Side-chain substitutions in a minibinder against ribosomal protein uL29

The starting design was an 83-residue minibinder that laid its first two helices against a helical face of large ribosomal subunit protein uL29, from a Planctomycetota bacterium.

Target sequence: MKIDEIDSKTDSELAYDLGQMRKELFDLRFSAVAGSSSNTAQIKVIRRSIARVHTVLHERRSGIHGKAPKQ

Starting binder: MSARERRIRFLRQFLEDLRDAEELFAALAAKGRREEARRYFAKVVELVRRVRPDYEPDYDNVLRSVREIIRDARAALRRAEAQ

In silico complex, binder last:
Amino acid sequence: MKIDEIDSKTDSELAYDLGQMRKELFDLRFSAVAGSSSNTAQIKVIRRSIARVHTVLHERRSGIHGKAPKQ
Amino acid sequence: MSARERRIRFLRQFLEDLRDAEELFAALAAKGRREEARRYFAKVVELVRRVRPDYEPDYDNVLRSVREIIRDARAALRRAEAQ
């Protein structure tokens, strides 16, 4: 998920996306013998997206970097 | 590659997978999604049983069980690395 997309979403939309990304990450890591080498790049991308969303929600909640809750 | 090196590589990957899974289980617990958490935990139990065939899961305490698995795996990794 790109930063422009994240910035455009409400806190509720980001919270929903975060839940969906965590479930997708679980499926990639715990799928039985699903091509593990092909999943490595996907896992990296999802983990980065989760971290970005988590950081943005934290900044909005805390008022850091001029951020504020977005509804 | 030696048996010890294979065990260390396995435990590192296992811990990475479990730390990501812990975030999911914490989120499900916070939302009271107990049945969904049990379904995901069953998949973790399958993996644990590959190395601990006698593992007895506690489906009534999923998040705590995941954290205990992580703690045990971390300790096992430290022991393997110290040899």

The interface centred on the target's Phe26 and Phe30. Ala21, Leu24 and Phe25 from binder helix 1 gathered around this aromatic patch, together with Tyr40, Lys43, Val44 and Leu47 from helix 2. Around it, acidic binder residues formed salt bridges to basic target residues: Asp17 to Arg29, Asp20 to Arg29 and Arg47, Glu23 to Arg22, and Glu36 to Lys23.

All structures and binding outcomes here were predicted computationally, and none was measured. Each design was compared with the parent sequence, meaning the best design up to that point, and every substitution was in the binder.

1. Lys43 to Gly sharply decreased predicted affinity. The lysine, in helix 2, had rested against target Phe26, and with glycine there the binder could not be placed reliably. Glycine offers no side chain to cover a ring and also tends to destabilize helices, so either effect may have contributed.

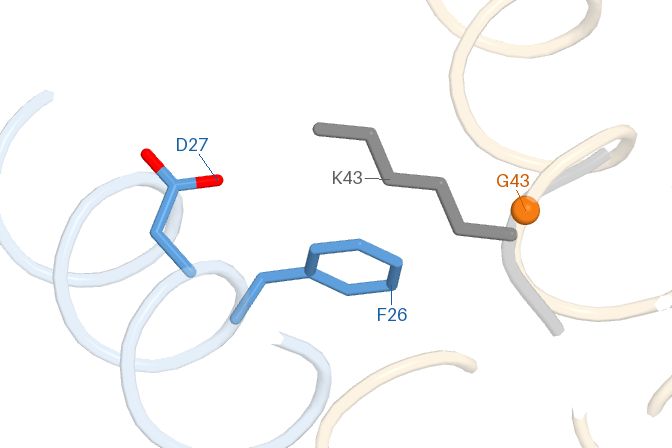
Lys43 to Gly, overlaid on the parent's pose near target Phe26 and Asp27, with the old side chain in gray, the new residue in orange and target residues in blue. Here and below, any dashes link polar atoms that lie close in one sampled model; the description keeps to bonds found in a majority of the models.

2. Ala21 to Arg came out far behind in the prediction. The alanine's methyl group, on helix 1, had fitted against target Phe26 and Phe30, whereas the variant had no well-defined binding mode. A long, charged side chain probably could not be accommodated so close to those rings, with target Arg29 also nearby.

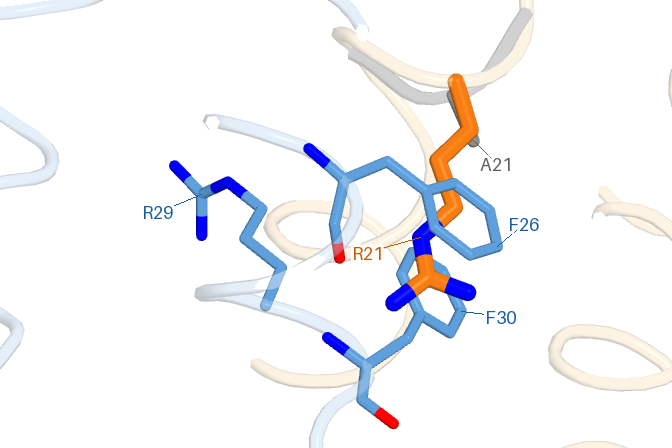
Ala21 to Arg, overlaid on the parent's pose, with target Phe26, Arg29 and Phe30.

3. Tyr40 to Met together with Lys43 to Met was predicted to impair binding. Both helix 2 residues had touched target Phe26, and the tyrosine had also lain against target Lys23. The new complex was too uncertain to read contacts from. Simply offering hydrophobic side chains to the patch was apparently not enough, though the loss could not be assigned to either substitution.

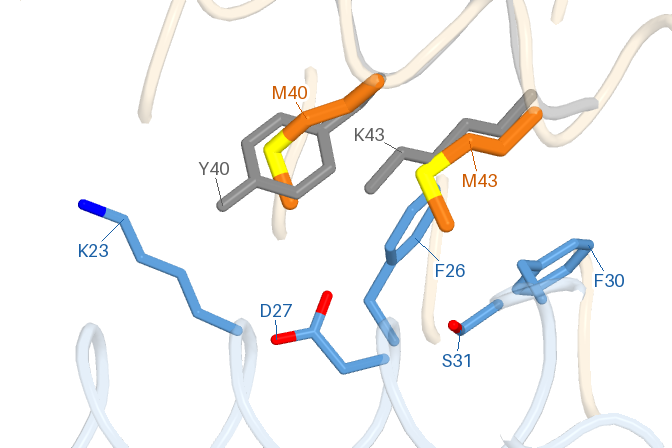
Tyr40 to Met and Lys43 to Met, with target Lys23, Phe26, Asp27 and Phe30.

4. Val44 to Trp was predicted to be strongly deleterious. The valine, on helix 2, had met both target Phe26 and Phe30, and no dependable arrangement emerged with tryptophan. Since both residues are hydrophobic, size was the likely problem: an indole needs much more room than a valine occupies.

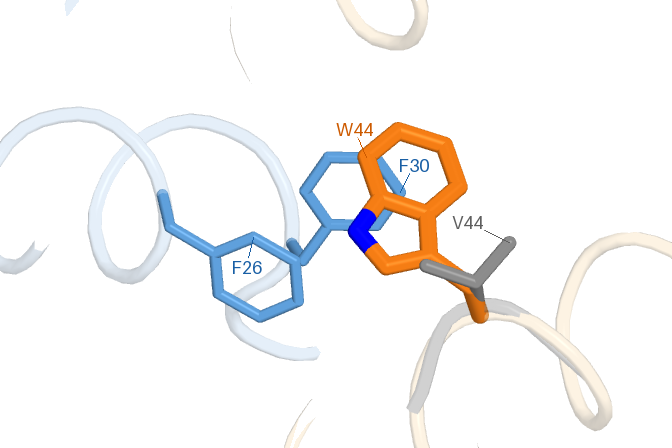
Val44 to Trp, overlaid on the parent's pose, with target Phe26 and Phe30.

5. With Glu23 to Arg and Glu36 to Arg, predicted affinity decreased steeply. Glu23 on helix 1 had paired with target Arg22, and Glu36 on helix 2 with target Lys23. The variant found no convincing position on the target. Turning both attractions into likely repulsions was a plausible cause, although the share of each was unknown.

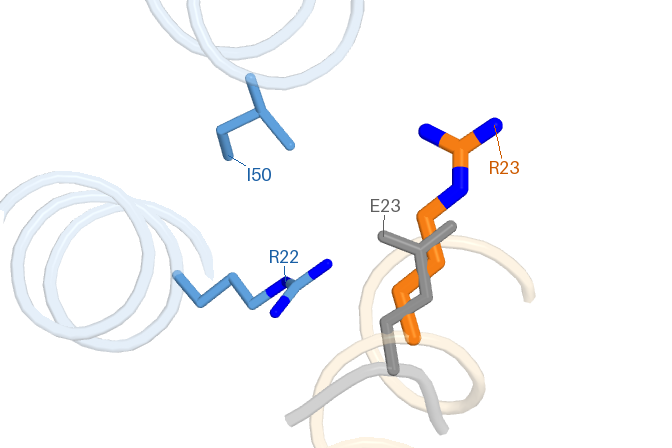
Glu23 to Arg, with target Arg22 and Ile50.

6. Asp17 to Arg plus Glu23 to Lys was predicted to impair binding severely. Asp17 had formed a salt bridge with target Arg29 and touched target Phe30, while Glu23 had paired with target Arg22. The prediction left the binder's placement unresolved. Together the substitutions made helix 1 more positive where it faced arginines, which probably disfavored the original fit.

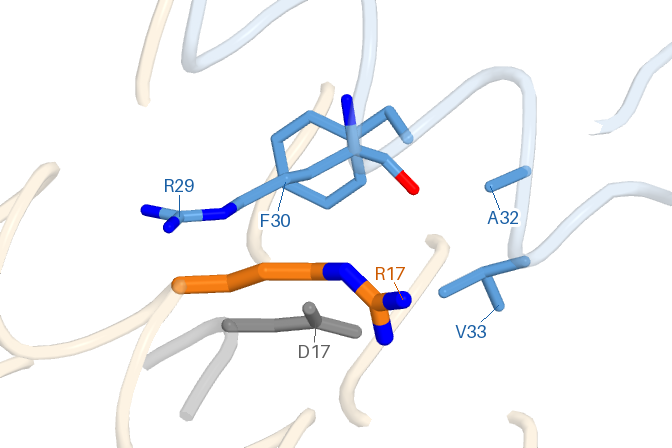
Asp17 to Arg, with target Arg29, Phe30, Ala32 and Val33.

7. Ala21 to Gly came out behind the parent sequence in the prediction. Where alanine had nestled against target Phe26 and Phe30, glycine only grazed Phe26. Taken with the arginine result, this suggested a tight space that a methyl group filled well, and alanine's greater preference for helices may also have mattered.

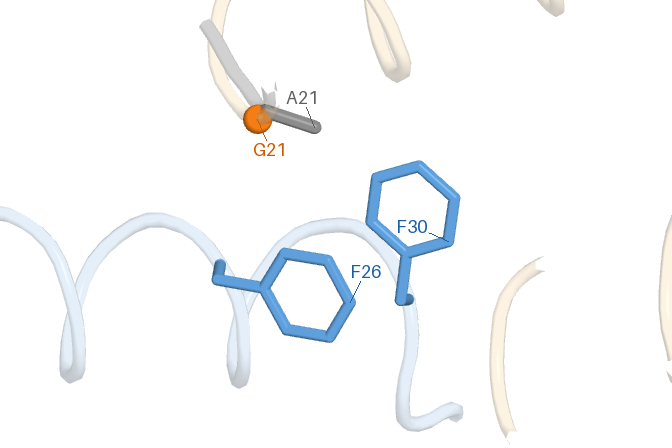
Ala21 to Gly, with target Phe26 and Phe30.

8. Combining Glu16 to Leu with Tyr40 to Lys decreased predicted affinity. Glu16, on helix 1, had made only marginal contact with target Arg29, whereas Tyr40 had lain against target Lys23 and Phe26. The modelled complex was unreliable. Losing the tyrosine's contacts was one possible cause, but the two substitutions were not separated.

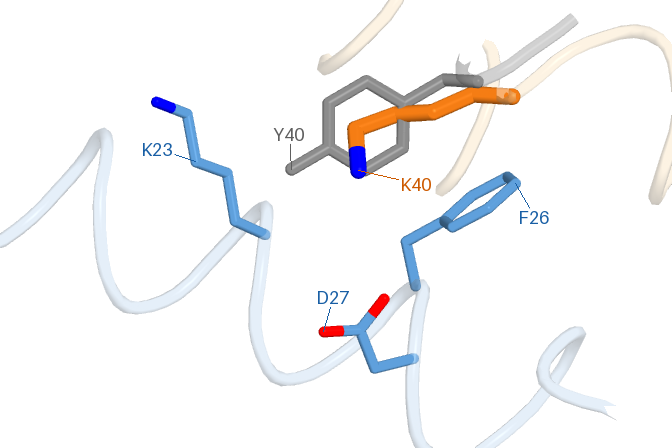
Tyr40 to Lys, with target Lys23, Phe26 and Asp27.

9. The design carrying Ala27 to Glu and Tyr40 to Val fell far behind in the prediction. Ala27, on helix 1, had just brushed target Arg22, so a glutamate might in principle have paired with it, but no trustworthy complex emerged. The short, branched valine may have failed to reach target Lys23 and Phe26 as tyrosine had, or the glutamate may have fitted poorly.

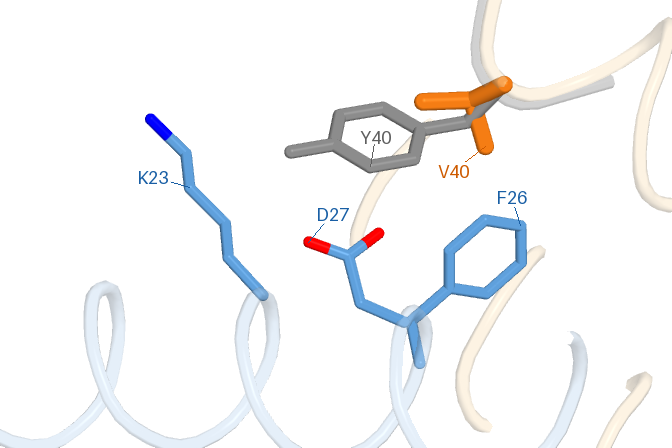
Tyr40 to Val, with target Lys23, Phe26 and Asp27.

10. Tyr40 to Arg alone was predicted to be neutral. Arginine kept the contacts with target Lys23 and Phe26 and added a salt bridge to target Asp27, while the bridge from binder Glu36 to target Lys23 disappeared. The gain and loss may have cancelled. Position 40 evidently did not require an aromatic ring, perhaps because arginine's long chain and flat tip covered similar ground. The parent sequence kept its tyrosine.

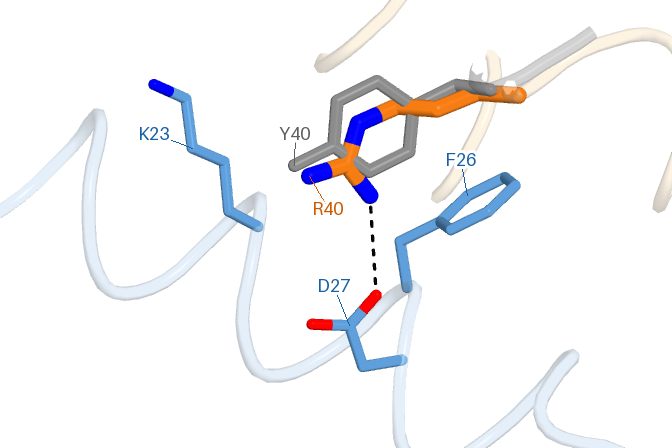
Tyr40 to Arg, with target Lys23, Phe26 and Asp27.

11. Glu23 to Asp together with Tyr40 to Arg greatly decreased predicted affinity, and the binder no longer had a clear position on the target. Because the arginine alone had been neutral, this pointed to the aspartate, at least in that combination. Aspartate keeps the charge but is one methylene shorter, so it may not have reached target Arg22 as glutamate had. It is also less favorable in a helix.

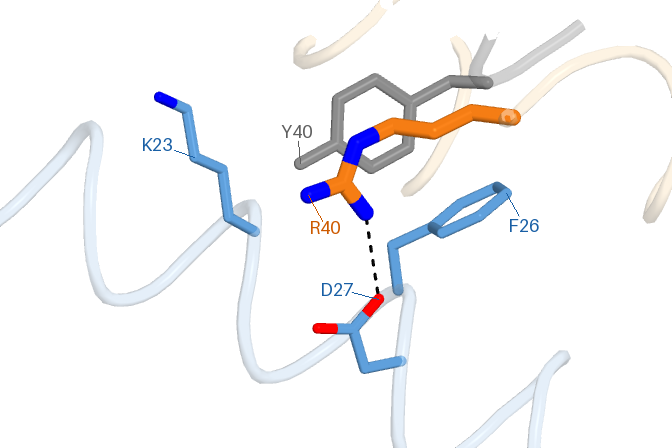
Tyr40 to Arg in the doubly substituted design, with target Lys23, Phe26 and Asp27.

12. Asp17 to Val with Leu47 to Phe was predicted to be deleterious. Both original residues had touched target Phe30, one from each helix, and Asp17 had also paired with target Arg29. The variant's contacts could not be established. Valine cannot form that salt bridge and the larger phenylalanine might have crowded target Phe30, but neither explanation was isolated.

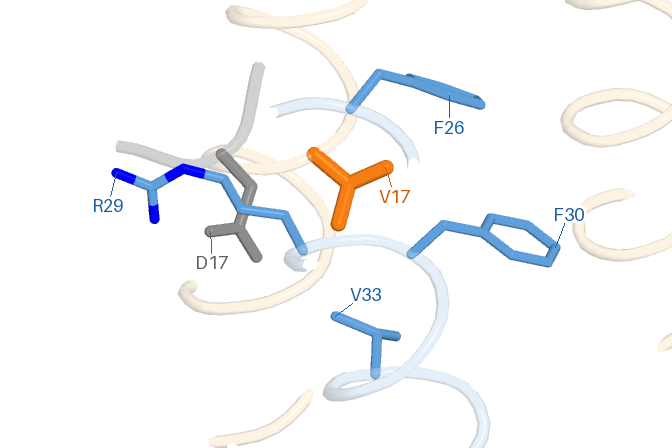
Asp17 to Val, with target Phe26, Arg29, Phe30 and Val33.

13. Glu16 to Gln greatly increased predicted affinity. The glutamate had only skimmed target Arg29, whereas glutamine settled against target Arg47. Its neighbours on helix 1 shifted too: Gln13 met target Arg29, Asp17 gained a salt bridge to target Arg47, and Asp20 lost its bridge to target Arg29. Removing a charge beside binder Asp17 and Asp20 may have eased repulsion within that acidic cluster, though the contacts did not fully explain so large a gain. This design became the parent sequence.

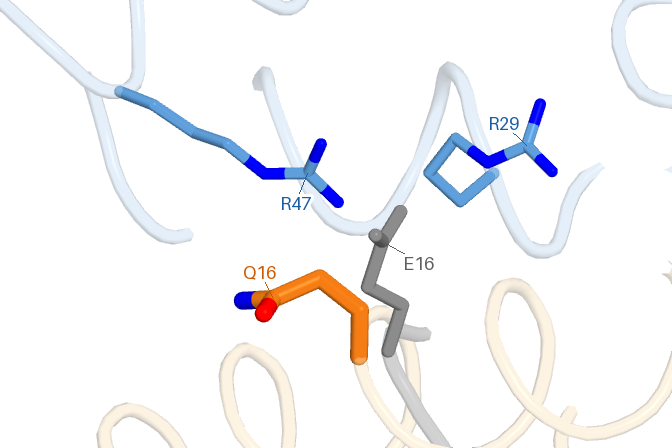
Glu16 to Gln, with target Arg29 and Arg47.

14. Asp17 to Phe was predicted to improve binding. The position gave up its salt bridges to target Arg29 and Arg47, but the ring stayed against target Arg29 and Phe30 and also reached target Phe26 and Val33. Binder Asp20 recovered its bridge to target Arg29, and binder Lys43 met target Phe30. Meanwhile binder Gln13, Gln16 and Ala21 drew back from target Arg29, Arg47 and Phe30, respectively.

    Broader coverage of the hydrophobic patch probably outweighed these losses. The valine tried earlier had much less reach, although it had come with another substitution and in a different parent. Phe17 was carried forward with Gln16.

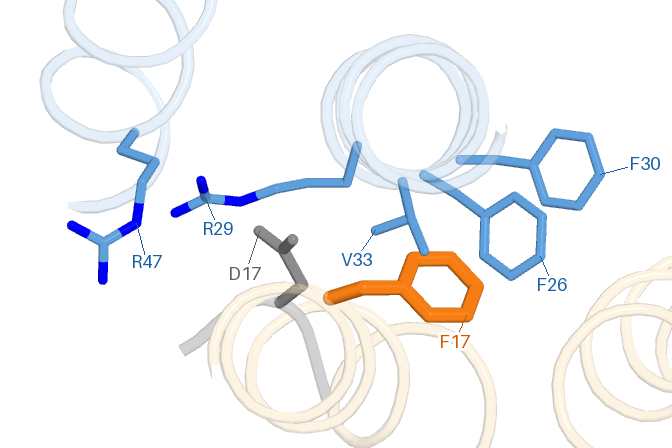
Asp17 to Phe, with target Phe26, Arg29, Phe30, Val33 and Arg47.

15. Phe25 to Met plus Arg50 to Phe left predicted affinity about the same. Phe25 had touched target Phe26, and Arg50, on helix 2, had hydrogen-bonded to the backbone of target Val33 and Ala34. Neither replacement held a consistent contact. Binder Gln16 gained a hydrogen bond to target Arg29, binder Asp20 lost its bridge to target Arg47, and binder Arg33 came close to the like-charged target Lys23. The contacts did not readily explain why so much change cost so little, and neither substitution was kept.

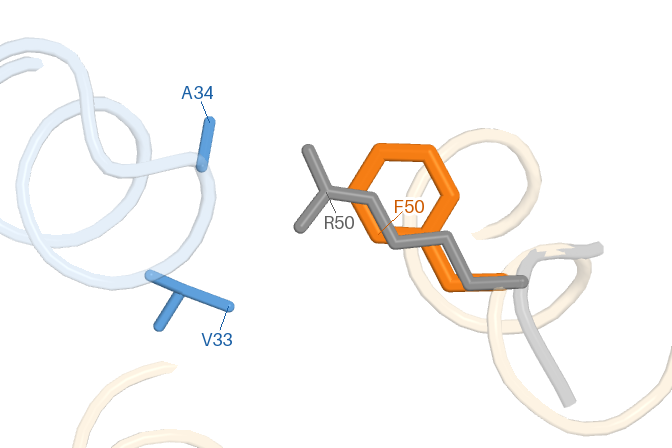
Arg50 to Phe, with target Val33 and Ala34.

16. Gln13 to Leu with Gln16 to Leu came out ahead in the prediction. Gln13 had only brushed target Ala32 and Val33, whereas Leu13 sat against Val33, and binder Phe14 joined it there. Position 16 remained in glancing contact with target Arg29. Binder Lys43 lost a salt bridge to target Asp27, and binder Arg50 lost its hydrogen bond to the backbone of target Ala34. Better burial of target Val33 and leucine's preference for helices were plausible reasons for the gain, which belonged to the pair. Both leucines entered the parent sequence.

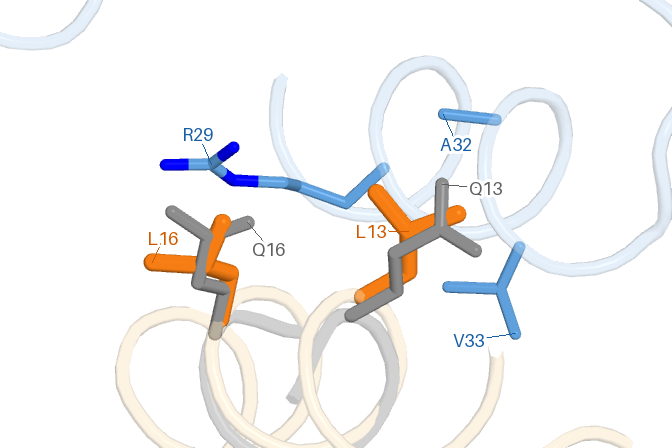
Gln13 to Leu and Gln16 to Leu, with target Arg29, Ala32 and Val33.

17. Leu24 to Gln decreased predicted affinity. The leucine, on helix 1, had spanned target Arg22, Lys23 and Phe26, but glutamine retained only Arg22, and binder Tyr40 also lost its contact with target Lys23. The hydrocarbon stems of arginine and lysine can form a nonpolar surface beside an aromatic ring, which probably suited leucine better than a polar amide. Leu24 was retained.

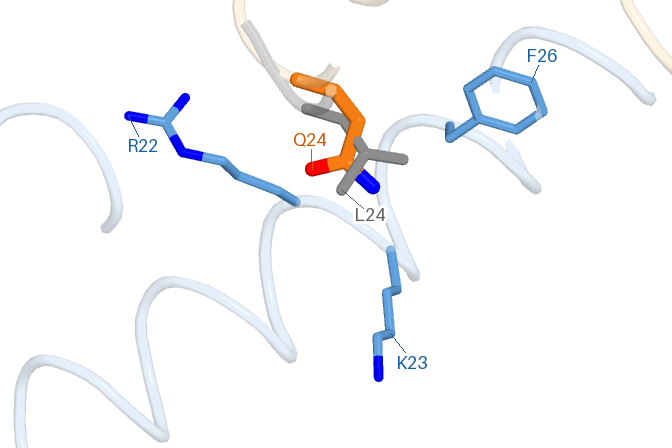
Leu24 to Gln, with target Arg22, Lys23 and Phe26.

The best design overall was design 16, which differed from the start by Gln13 to Leu, Glu16 to Leu (by way of Gln) and Asp17 to Phe. It came out far ahead of the starting design in the prediction, and its interface was modelled with confidence.

Final binder: MSARERRIRFLRLFLLFLRDAEELFAALAAKGRREEARRYFAKVVELVRRVRPDYEPDYDNVLRSVREIIRDARAALRRAEAQ

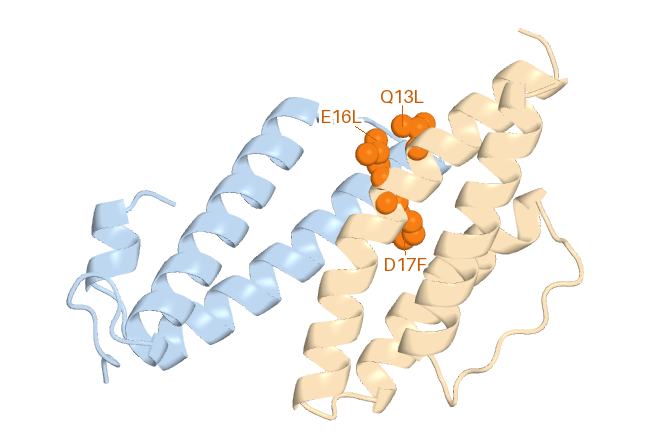
The whole final complex, with the target in pale blue, the binder in pale orange and the side chains that differ from the start as orange spheres.

Overall, the predictions favored a binder that covered the target's Phe26, Phe30 and Val33 with closely fitted hydrophobic side chains. Binder Phe17 reached across this whole patch, while Phe10, Leu13, Phe14 and Leu47 gathered around target Val33. Near target Phe26, the preferred binder residues were a small alanine at 21, a nonpolar leucine at 24, a compact valine at 44 and lysine rather than glycine at 43. Position 40 accepted tyrosine or arginine, and binder Phe25 and Arg50 could be replaced together at little predicted cost.

At the rim, the favored design kept acidic residues opposite the target's basic ones: binder Asp20 against target Arg29 and Arg47, and binder Glu36 against target Lys23. It also kept Glu23, since every design that altered it fell far behind, although it was never changed alone and was not among the main final contacts. Acid was not favored everywhere, as position 16 did better uncharged and position 17 did better as an aromatic ring. The predictions argued against bulky side chains at 21 or 44, glycine at 21 or 43, a polar amide at 24, and paired acid-to-base swaps facing the target's arginines and lysine.